User: The target is a DUF4174 domain-containing protein from Parvibaculaceae.
Target sequence: MAQMEQFQWTYRPLVVIAQSDDEPALRDLHIVLRQSRDALADRDVLVVTVAGDDVTAWNPALDEAPDHSFDATRLRATYGQAGAAISIALVGKDGDIKDRGTVPGDIQDMMDLIDTMPMRQREIQAREREMERREEIENRMWGDESFGR
Starting minibinder sequence: SLEKLIEAVEEAYFEMPAMGPPPDEELAKKLRRLAGMAFYYADKYEENPNDPEIAKKAEETAKEFLEASKEYFKIMDEEEAKN

Backbone model:
């Protein structure tokens, strides 16, 4: 909890855990995550990877590695799963674990799960309302669309 | 009403990125955190509308967001005026 506090409410951490950075399943997963960058960014996902004793973070929206003070041992203790080459944990903006996975295909299922969450639906609806509002302002500046329609 | 406060938070929160890069990164981070908290408590209130502590937390968080957002939009307006 304390490790994720700086990202809580703003991001949905996707915590990826592997025994080492040489794990082939980790490489395959990172390919999928990179290909999904826009989908991850749209959902405010922050990717946190634990490989061996190393922790890295990736913000898809900015394509940046934000500063962090993560501890690999504590991340493994909180988010790890026994018996798999990789562990994936999806954490909500509230700090609770929402889903767990072990294979790259689980990423799409996790994105689909995010889309069912009330906070995500609120985000989508609010963004749509703001875009409609800005479009109406823009239409008044260029002429009333109701004139021709 | 709580619904109107949350609606105002939603409008302001999504207007922030439409206005361009944040002029103050720490203020933007604060606003994003407050918006997420306000949305969380609003969702919890919808699940349990008879819990006054949830409604109070939602209202307090929304008001804090809206107050801080005044400074954010003031800075954005000043940046726009500079050319």
């Amino acid at each position: 909890m304390a490790q994720m506090e700086q990202f809580q409410w703003t991001y949905r951490p996707l915590v990826v855990i592997a025994q080492s950075d040489d794990e082939p399943a980790l490489r395959d997963l990172h390919i999928v995550l990179r290909q999904s960058r826009d989908a991850l960014a749209d959902r405010d996902v922050l990717v946190v990877t634990v490989a061996g004793d190393d922790v890295t973070a990736w913000n898809p929206a900015l394509d940046e590695a934000p500063d962090h003070s993560f501890d690999a041992t504590r991340l493994r203790a909180t988010y790890g799963q026994a018996g798999a080459a990789i562990s994936i944990a999806l954490v909500g903006k509230d700090g609770d674990i929402k889903d767990r996975g072990t294979v790259p295909g689980d990423i799409q299922d996790m994105m689909d799960l995010i889309d069912t969450m009330p906070m995500r639906q609120r985000e989508i609806q609010a963004r749509e309302r703001e875009m409609e509002r800005r479009e109406e302002i823009e239409n008044r500046m260029w002429g009333d669309e109701s004139f021709g329609r | 009403s709580l619904e109107k406060l949350i609606e105002a938070v939603e409008e302001a929160y999504f207007e922030m990125p439409a206005m361009g890069p944040p002029p103050d990164e720490e203020l933007a981070k604060k606003l994003r955190r407050l918006a997420g908290m306000a949305f969380y408590y609003a969702d919890k209130y919808e699940e349990n509308p008879n819990d006054p502590e949830i409604a109070k937390k939602a209202e307090e968080t929304a008001k804090e967001f809206l107050e801080a957002s005044k400074e954010y939009f003031k800075i954005m307006d000043e940046e726009e005026a500079k050319n």
Every structure and every effect on binding discussed here is computed, taken from a structure prediction model's scoring of the interface, and none of it is measured.
The starting design is the first baseline. Met37, on the binder's helix 2, lies against the target's Trp9. Predict the outcome of M37L on complex formation with the target.

Reply: Complex formation is predicted to be strongly disfavoured, so the baseline stays as it is. The model finds no pose for Leu37 that it trusts, so no new contacts can be read. Leucine is hydrophobic too, so greasiness alone can't be what matters. Its shorter, branched shape may suit Trp9 less well than methionine's long, unbranched chain.

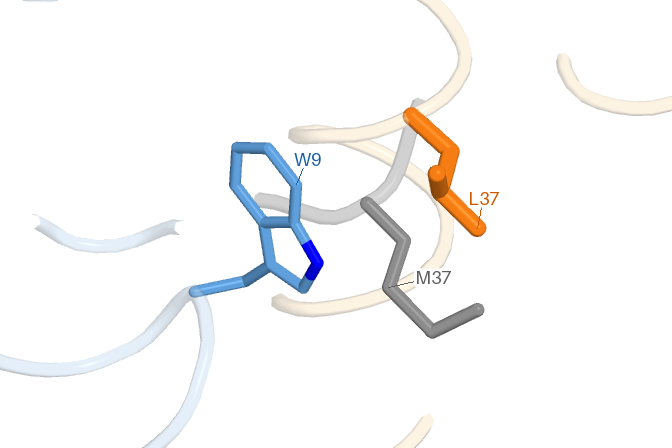
M37L beside the target's Trp9, with the old side chain in gray, the new one in orange and the target residue in blue. Each close-up shows one of several predicted models, with close polar atoms joined by dashes; the text counts only contacts that most of the models share.

User: Same position, but a polar residue of similar length. Does M37Q cost us anything in binding to the target?

Reply: Yes, some binding is predicted to be lost, though the drop is smaller than with leucine. The baseline is unchanged. Gln37 still rests on the target's Trp9, so the contact survives in kind. The likely weakness is polarity: an amide is probably a poorer partner than methionine for a broad aromatic ring.

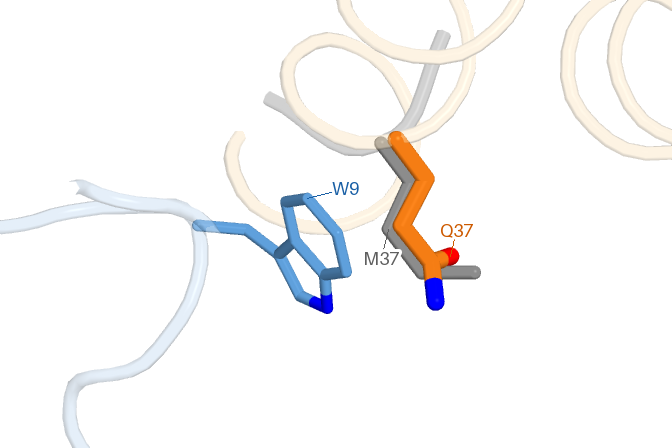
M37Q beside the target's Trp9.

User: Now three mutations together: F14Y, M37Q and F39R. Phe14, on helix 1, packs against the target's Glu123, Ala126, Arg127 and Glu130. Met37 covers Trp9, and Phe39, on helix 2, sits on Arg122. Could you give me your best estimate of whether this variant strengthens, weakens or preserves binding to the target?

Reply: Weakens, by this estimate, and by a wide margin, so none of the three is carried forward. The predicted complex is too uncertain to show where the new side chains go. M37Q alone gives a milder loss, so the rest seems to come from the other two mutations or from the combination. One plausible contributor is Arg39, which would bring a positive charge towards the target's own Arg122.

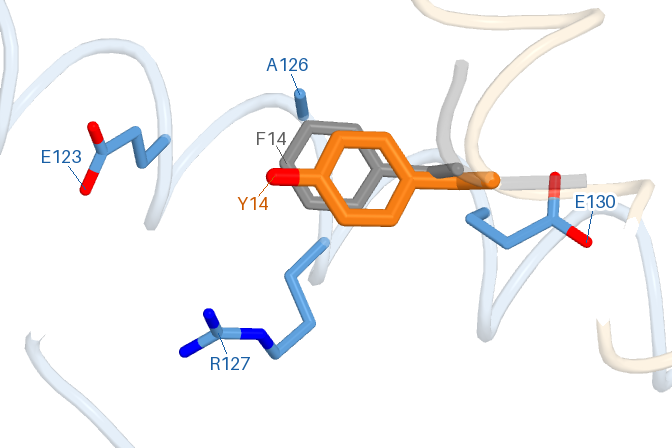
F14Y, with the target's Glu123, Ala126, Arg127 and Glu130.

User: Next, E11D, R32Q and D43E. On helix 1, Glu11 forms a salt bridge with the target's Arg133 and packs on it, though it also lies near the like-charged Glu130. On helix 2, Arg32 packs on Thr10, while Asp43 pairs with Arg122, hydrogen-bonds to the backbone of Met119 and touches Pro118. What's the effect of this variant on binding to the target?

Reply: Negative, and the predicted loss is large. The baseline holds its place. No dependable pose emerges, so the fate of each contact is unknown. Two of the mutations keep the negative charge and change only the side chain's length, which hints that size may matter here as well as charge. The variant can't say which of the three does the harm.

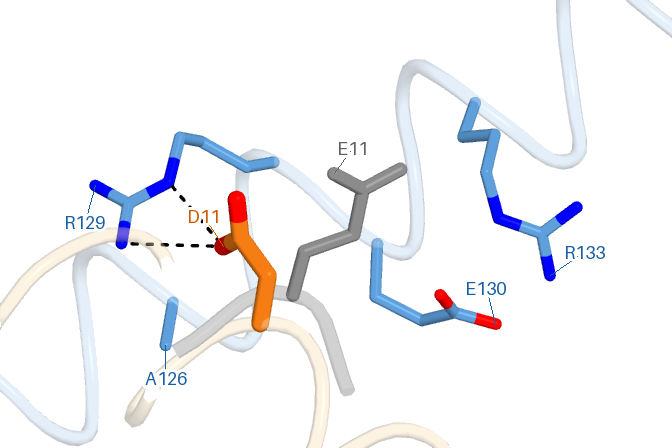
E11D, with the target's Ala126, Arg129, Glu130 and Arg133.

User: What about E7G, E15Q and F39M? Glu7, on helix 1, has no lasting contact with the target. Glu15, on the same helix, forms a salt bridge with the target's Arg133, with Glu130 close by. Phe39 packs on Arg122. Will the target be bound less tightly after these mutations?

Reply: Yes, much less tightly, according to the prediction, and the baseline is kept. The model doesn't commit to an arrangement of the two proteins. E15Q removes the charge that pairs with Arg133, which may contribute, but three changes at once leave the cause open.

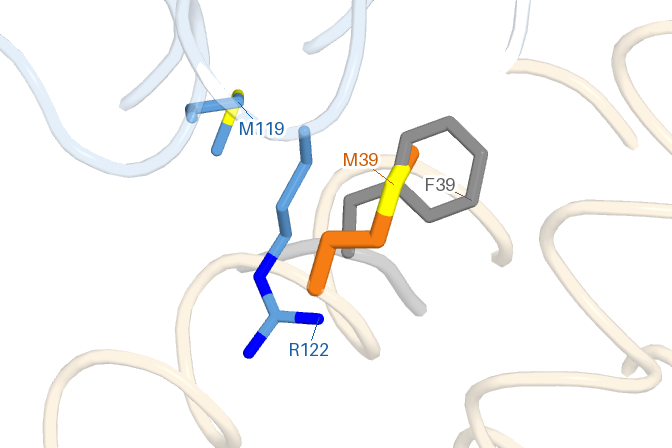
F39M, with the target's Met119 and Arg122.

User: Then E10K, F39Y and E46L. Glu10, on helix 1, forms salt bridges with the target's Arg122 and Arg129 and packs on Arg122 and Ala126. Phe39 also packs on Arg122, and Glu46, on helix 2, forms a salt bridge with it. Predict the outcome of this variant on complex formation with the target.

Reply: Complex formation is predicted to be disfavoured, though not as drastically as in some other variants. The baseline is retained. The binder settles into a different pose, in which Tyr39 packs on Arg122 and hydrogen-bonds to it, while Lys10 and Leu46 have no stable target contact. A likely reason is charge: two acids that pair with target arginines are gone, and one has become a lysine.

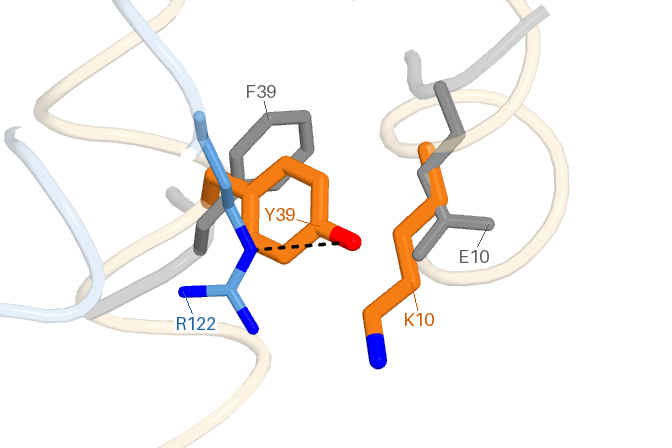
E10K and F39Y near the target's Arg122, with the old binder laid onto the new pose.

User: Let me try single mutations. Arg33, on helix 2, hydrogen-bonds to the backbone of the target's Glu5 and packs on Trp9. Does R33H cost us anything in binding to the target?

Reply: Yes, most of the predicted binding is lost, and the baseline keeps Arg33. With histidine there, the modelled complex is no longer reliable enough to read contacts from. Histidine is shorter than arginine, so it may be unable to serve both Glu5 and Trp9.

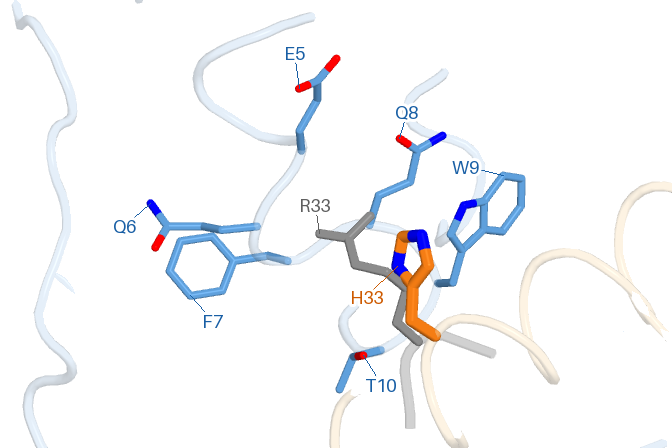
R33H, with the target's Glu5, Gln6, Phe7, Gln8, Trp9 and Thr10.

User: Its neighbour Arg32 packs on the target's Thr10. Could you give me your best estimate of whether R32E strengthens, weakens or preserves binding to the target?

Reply: Weakens, by this estimate, and severely, so Arg32 stays in the baseline. No trustworthy pose is found for the variant. The mutation reverses the charge and shortens the side chain, and either could matter. Still, contact with one uncharged threonine doesn't explain so large a drop.

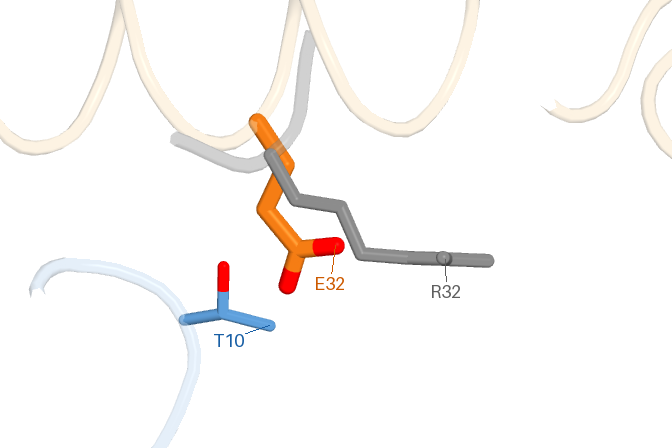
R32E beside the target's Thr10.

User: Here is a quieter position. Met19, on helix 1, makes no steady contact with the target. What's the effect of M19L on binding to the target?

Reply: Negative, and the predicted drop is again large. The baseline doesn't change. The model loses confidence in the complex, yet there was no contact at this position to lose, so the interface offers no explanation.

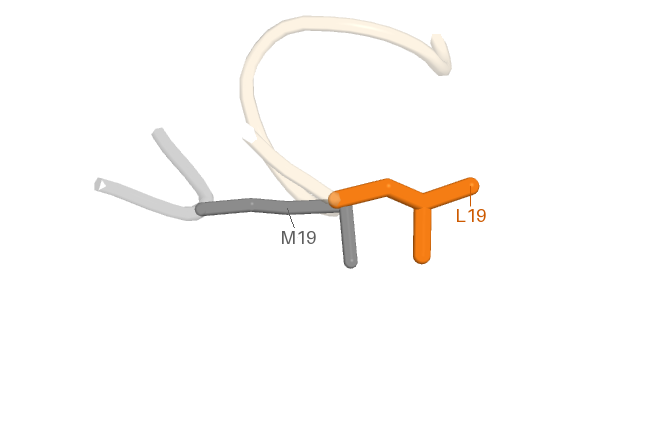
M19L, at a position with no target residue close enough to be drawn.

User: Consider F14K, A18K and M37L together. Phe14 packs on the target's Glu123, Ala126, Arg127 and Glu130. Ala18, further along helix 1, only grazes Arg134, and Met37 covers Trp9. Will the target be bound less tightly after these mutations?

Reply: Yes, far less tightly, as the model sees it, and the baseline stands. It offers no convincing placement for the new side chains. M37L is already predicted to be very damaging by itself, so this variant says little about the two lysines. They would add positive charge to a region that already holds Arg127 and Arg134, which is unlikely to help.

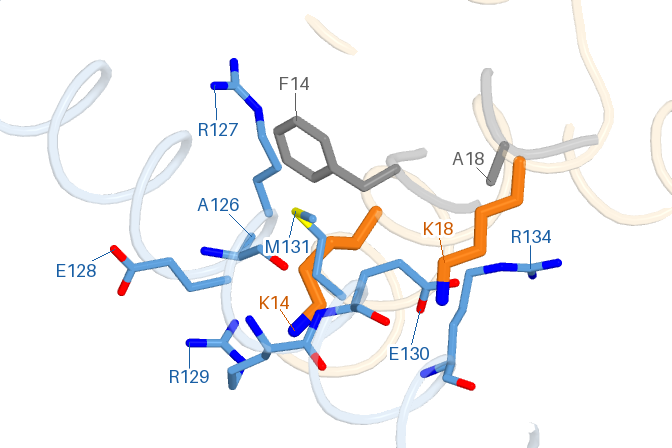
F14K and A18K, with the variant laid onto the earlier design's pose and the target's Ala126, Arg127, Glu128, Arg129, Glu130, Met131 and Arg134 shown.

User: Back to Phe39, which packs on the target's Arg122. Predict the outcome of F39Y, alone this time, on complex formation with the target.

Reply: Complex formation is predicted to be strongly disfavoured, and the baseline keeps phenylalanine. No pose is predicted with confidence. The contacts don't account for this: in the variant with E10K and E46L, Tyr39 still reaches Arg122, albeit in a different pose. All that can be said is that one added hydroxyl is poorly tolerated here.

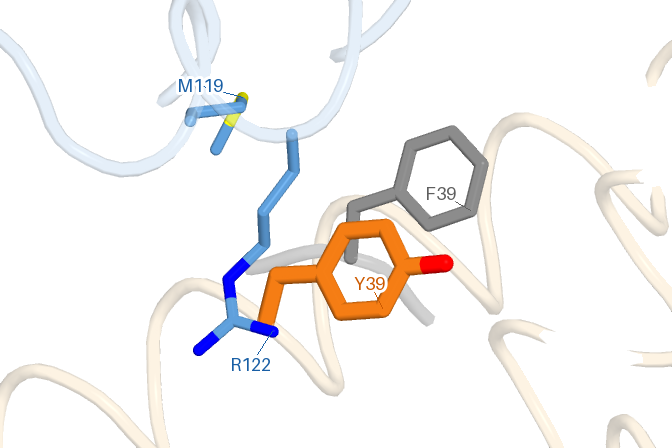
F39Y, with the target's Met119 and Arg122.

User: Next come F14T, E15F and D43E. Phe14 packs on the target's Glu123, Ala126, Arg127 and Glu130. Glu15 forms a salt bridge with Arg133 near Glu130. Asp43 pairs with Arg122, hydrogen-bonds to the backbone of Met119 and touches Pro118. Does this variant cost us anything in binding to the target?

Reply: Yes, binding is predicted to fall sharply, and the baseline remains in place. Again there is no pose to rely on. E15F swaps a charge that pairs with Arg133 for a bulky hydrophobic ring, which may hurt, but the three effects can't be separated.

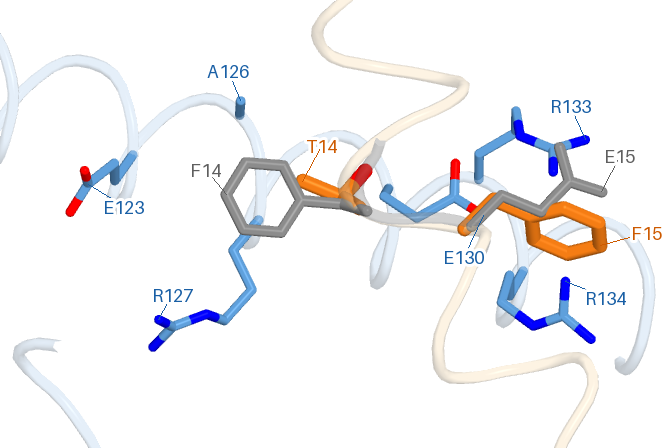
F14T and E15F, with the variant laid onto the earlier design's pose and the target's Glu123, Ala126, Arg127, Glu130, Arg133 and Arg134 shown.

User: The same region, with different residues: E10D, F14V and D43N. Glu10 forms salt bridges with the target's Arg122 and Arg129, and packs on Arg122 and Ala126. Phe14 and Asp43 have the contacts I've just listed. Could you give me your best estimate of whether this variant strengthens, weakens or preserves binding to the target?

Reply: Strengthens, by this estimate, so all three mutations go into a new baseline. Asp10 keeps both salt bridges but loses the packing. Val14 rests on Ala126 and Glu130, a smaller footprint than before. Asn43 hydrogen-bonds to Arg122 and to the backbone of Pro118, which it also packs on. Nearby, the binder's Tyr13 gains contacts with Glu123 and Arg127, and Phe39 gains one with Glu123, while Glu11 loses its salt bridge with Arg133. The smaller side chains may let the helices sit better, but no single mutation can be given the credit.

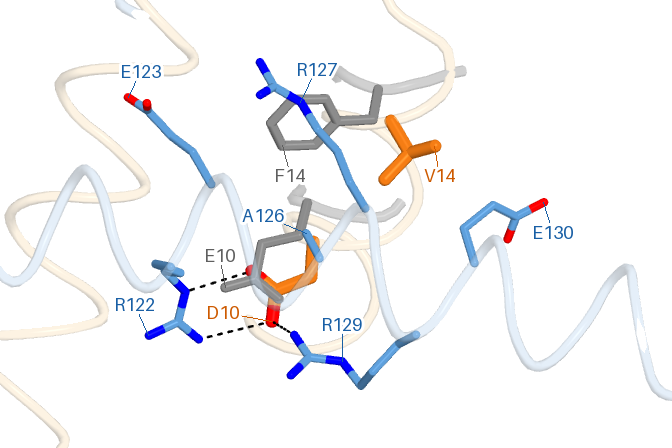
E10D and F14V, with the target's Arg122, Glu123, Ala126, Arg127, Arg129 and Glu130.

User: On that new baseline, Pro17, on helix 1, has no steady contact with the target. What's the effect of P17L on binding to the target?

Reply: Positive, by prediction, and Leu17 joins the baseline. It packs on the target's Ala126, Arg127 and Glu130, where proline had no stable contact. Val14 now also reaches Arg129 and Arg133. In exchange, Asp10 loses its salt bridge with Arg129, and Tyr13 gives up Glu123 and Arg127 for Ala126. The likely gain is the larger hydrophobic side chain, which adds contact where there was little.

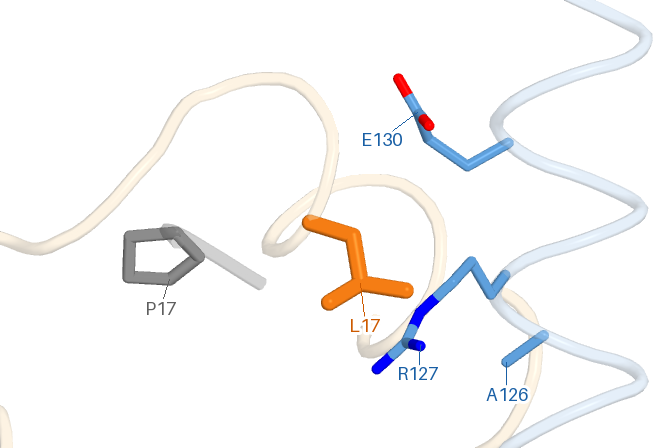
P17L, with the old binder laid onto the new pose and the target's Ala126, Arg127 and Glu130 shown.

User: If a hydrophobic residue is worth asking about at 17, what about position 10? Asp10 now has one salt bridge, with the target's Arg122. Will the target be bound less tightly after D10L?

Reply: Yes, less tightly, the model predicts, and Asp10 stays in the baseline. Leu10 does find partners, packing on Gln125, Ala126 and Arg129, and the binder's Glu7 picks up a salt bridge with Arg129. That apparently doesn't make up for the lost acid, probably because Arg122 is left without its charged partner at this position.

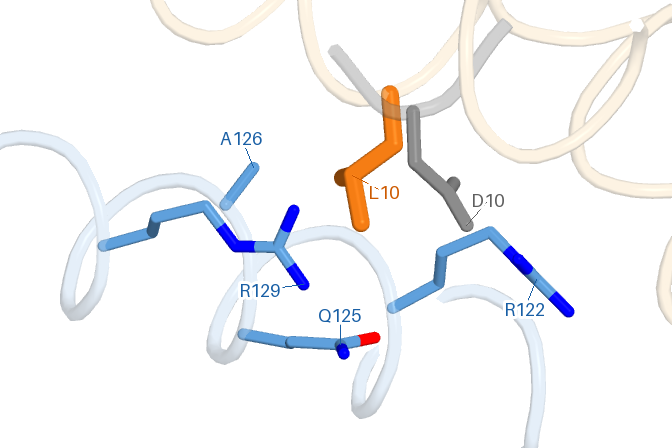
D10L, with the target's Arg122, Gln125, Ala126 and Arg129.

User: Now three on helix 2: R32N, M37F and E46D. In this baseline Arg32 packs on the target's Thr10 and hydrogen-bonds to Tyr11. Met37 covers Trp9, and Glu46 forms a salt bridge with Arg122. Predict the outcome of this variant on complex formation with the target.

Reply: Complex formation is predicted to be heavily disfavoured, and the baseline is left alone. The model can't place the variant with any certainty. Asparagine is much shorter than arginine and uncharged, so Arg32's contacts may be lost, but the shares of the three mutations remain unknown.

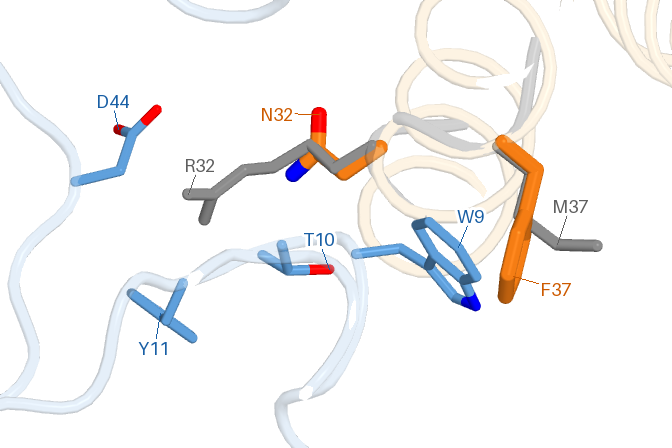
R32N and M37F, with the variant laid onto the earlier design's pose and the target's Trp9, Thr10, Tyr11 and Asp44 shown.

User: Take position 46 alone, where Glu46 pairs with the target's Arg122. Does E46Y cost us anything in binding to the target?

Reply: Yes, a large part of the predicted binding is lost, and the baseline keeps Glu46. Tyr46 makes only marginal contact with Arg122. The natural inference is that this arginine needs a negative charge here, which tyrosine doesn't supply.

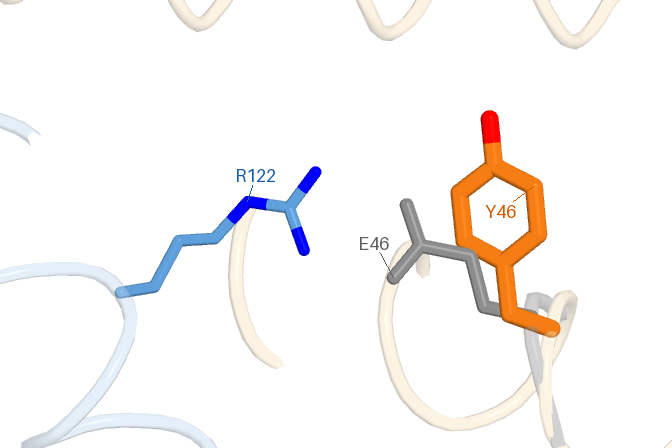
E46Y beside the target's Arg122.

User: And Ile6, near the start of helix 1, which just grazes the target's Arg122? Could you give me your best estimate of whether I6Y strengthens, weakens or preserves binding to the target?

Reply: Weakens, by this estimate, though not drastically, and the baseline keeps Ile6. Tyr6 touches Arg122 as lightly as isoleucine did, so the contacts don't explain the loss.

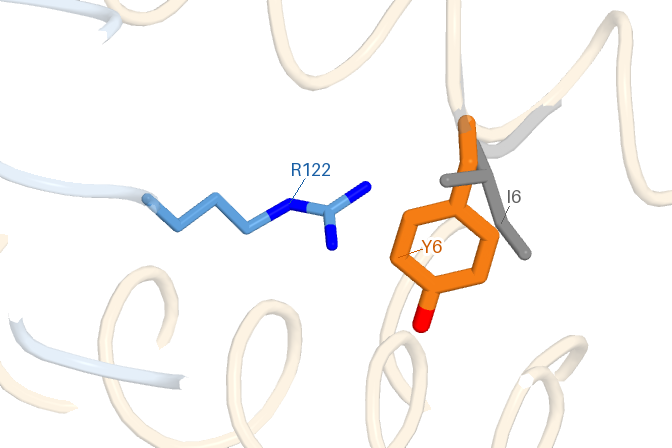
I6Y beside the target's Arg122.

User: Which design stands as the best, then, and what does it carry?

Reply: The best is the baseline with E10D, F14V, D43N and P17L, which is predicted to bind far better than the starting design, through an interface the model is confident in.
Final sequence: SLEKLIEAVDEAYVEMLAMGPPPDEELAKKLRRLAGMAFYYANKYEENPNDPEIAKKAEETAKEFLEASKEYFKIMDEEEAKN

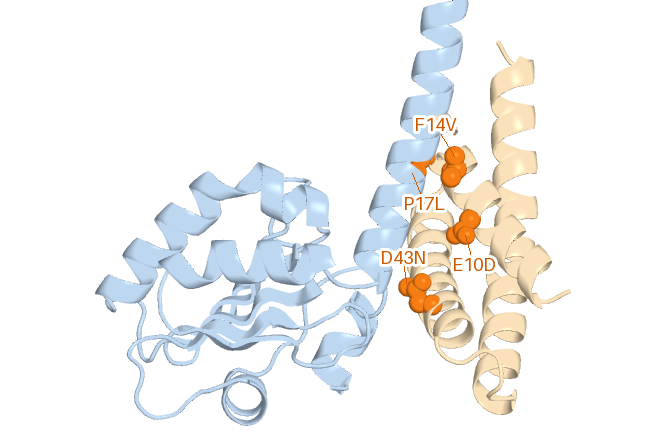
The whole final complex, with the target in pale blue, the binder in pale orange and the side chains that differ from the start as orange spheres.

User: So what does this target want from a binder?

Reply: The predictions favor two helices with different jobs. On helix 1, positions 14 and 17 lie against the target's Ala126 and Glu130 and favor compact hydrophobic residues. Leu17 earns that on its own, whereas Val14 is only known to work alongside E10D and D43N.

The target's arginines call for acids. Asp10 and Glu46 pair with Arg122, and replacing either alone with an uncharged residue is predicted to hurt. Glu11 pairs with Arg129 and Arg133, but its only mutation came with others, so its importance is less certain. Asn43 bonds to Arg122 and the backbone of Pro118. It belongs to the favored set, while both variants with glutamate there lose, always in company.

On helix 2, the predictions favor keeping Arg32 by Thr10 and Tyr11, Arg33 by Glu5 and Trp9, Met37 on Trp9, and Phe39 on Arg122 and Glu123. Each has at least one single mutation that is predicted to weaken binding. Tyr40, which packs on Trp9, Asp94 and Met119, is never varied, so its role is untested.

What to avoid, then, is removing acids that face the arginines, shortening or reversing Arg32 and Arg33, and assuming that a similar residue will do: M37L and F39Y are both predicted to be very costly. Even positions with little or no contact, such as Ile6 and Met19, aren't free to change, for reasons the contacts don't reveal.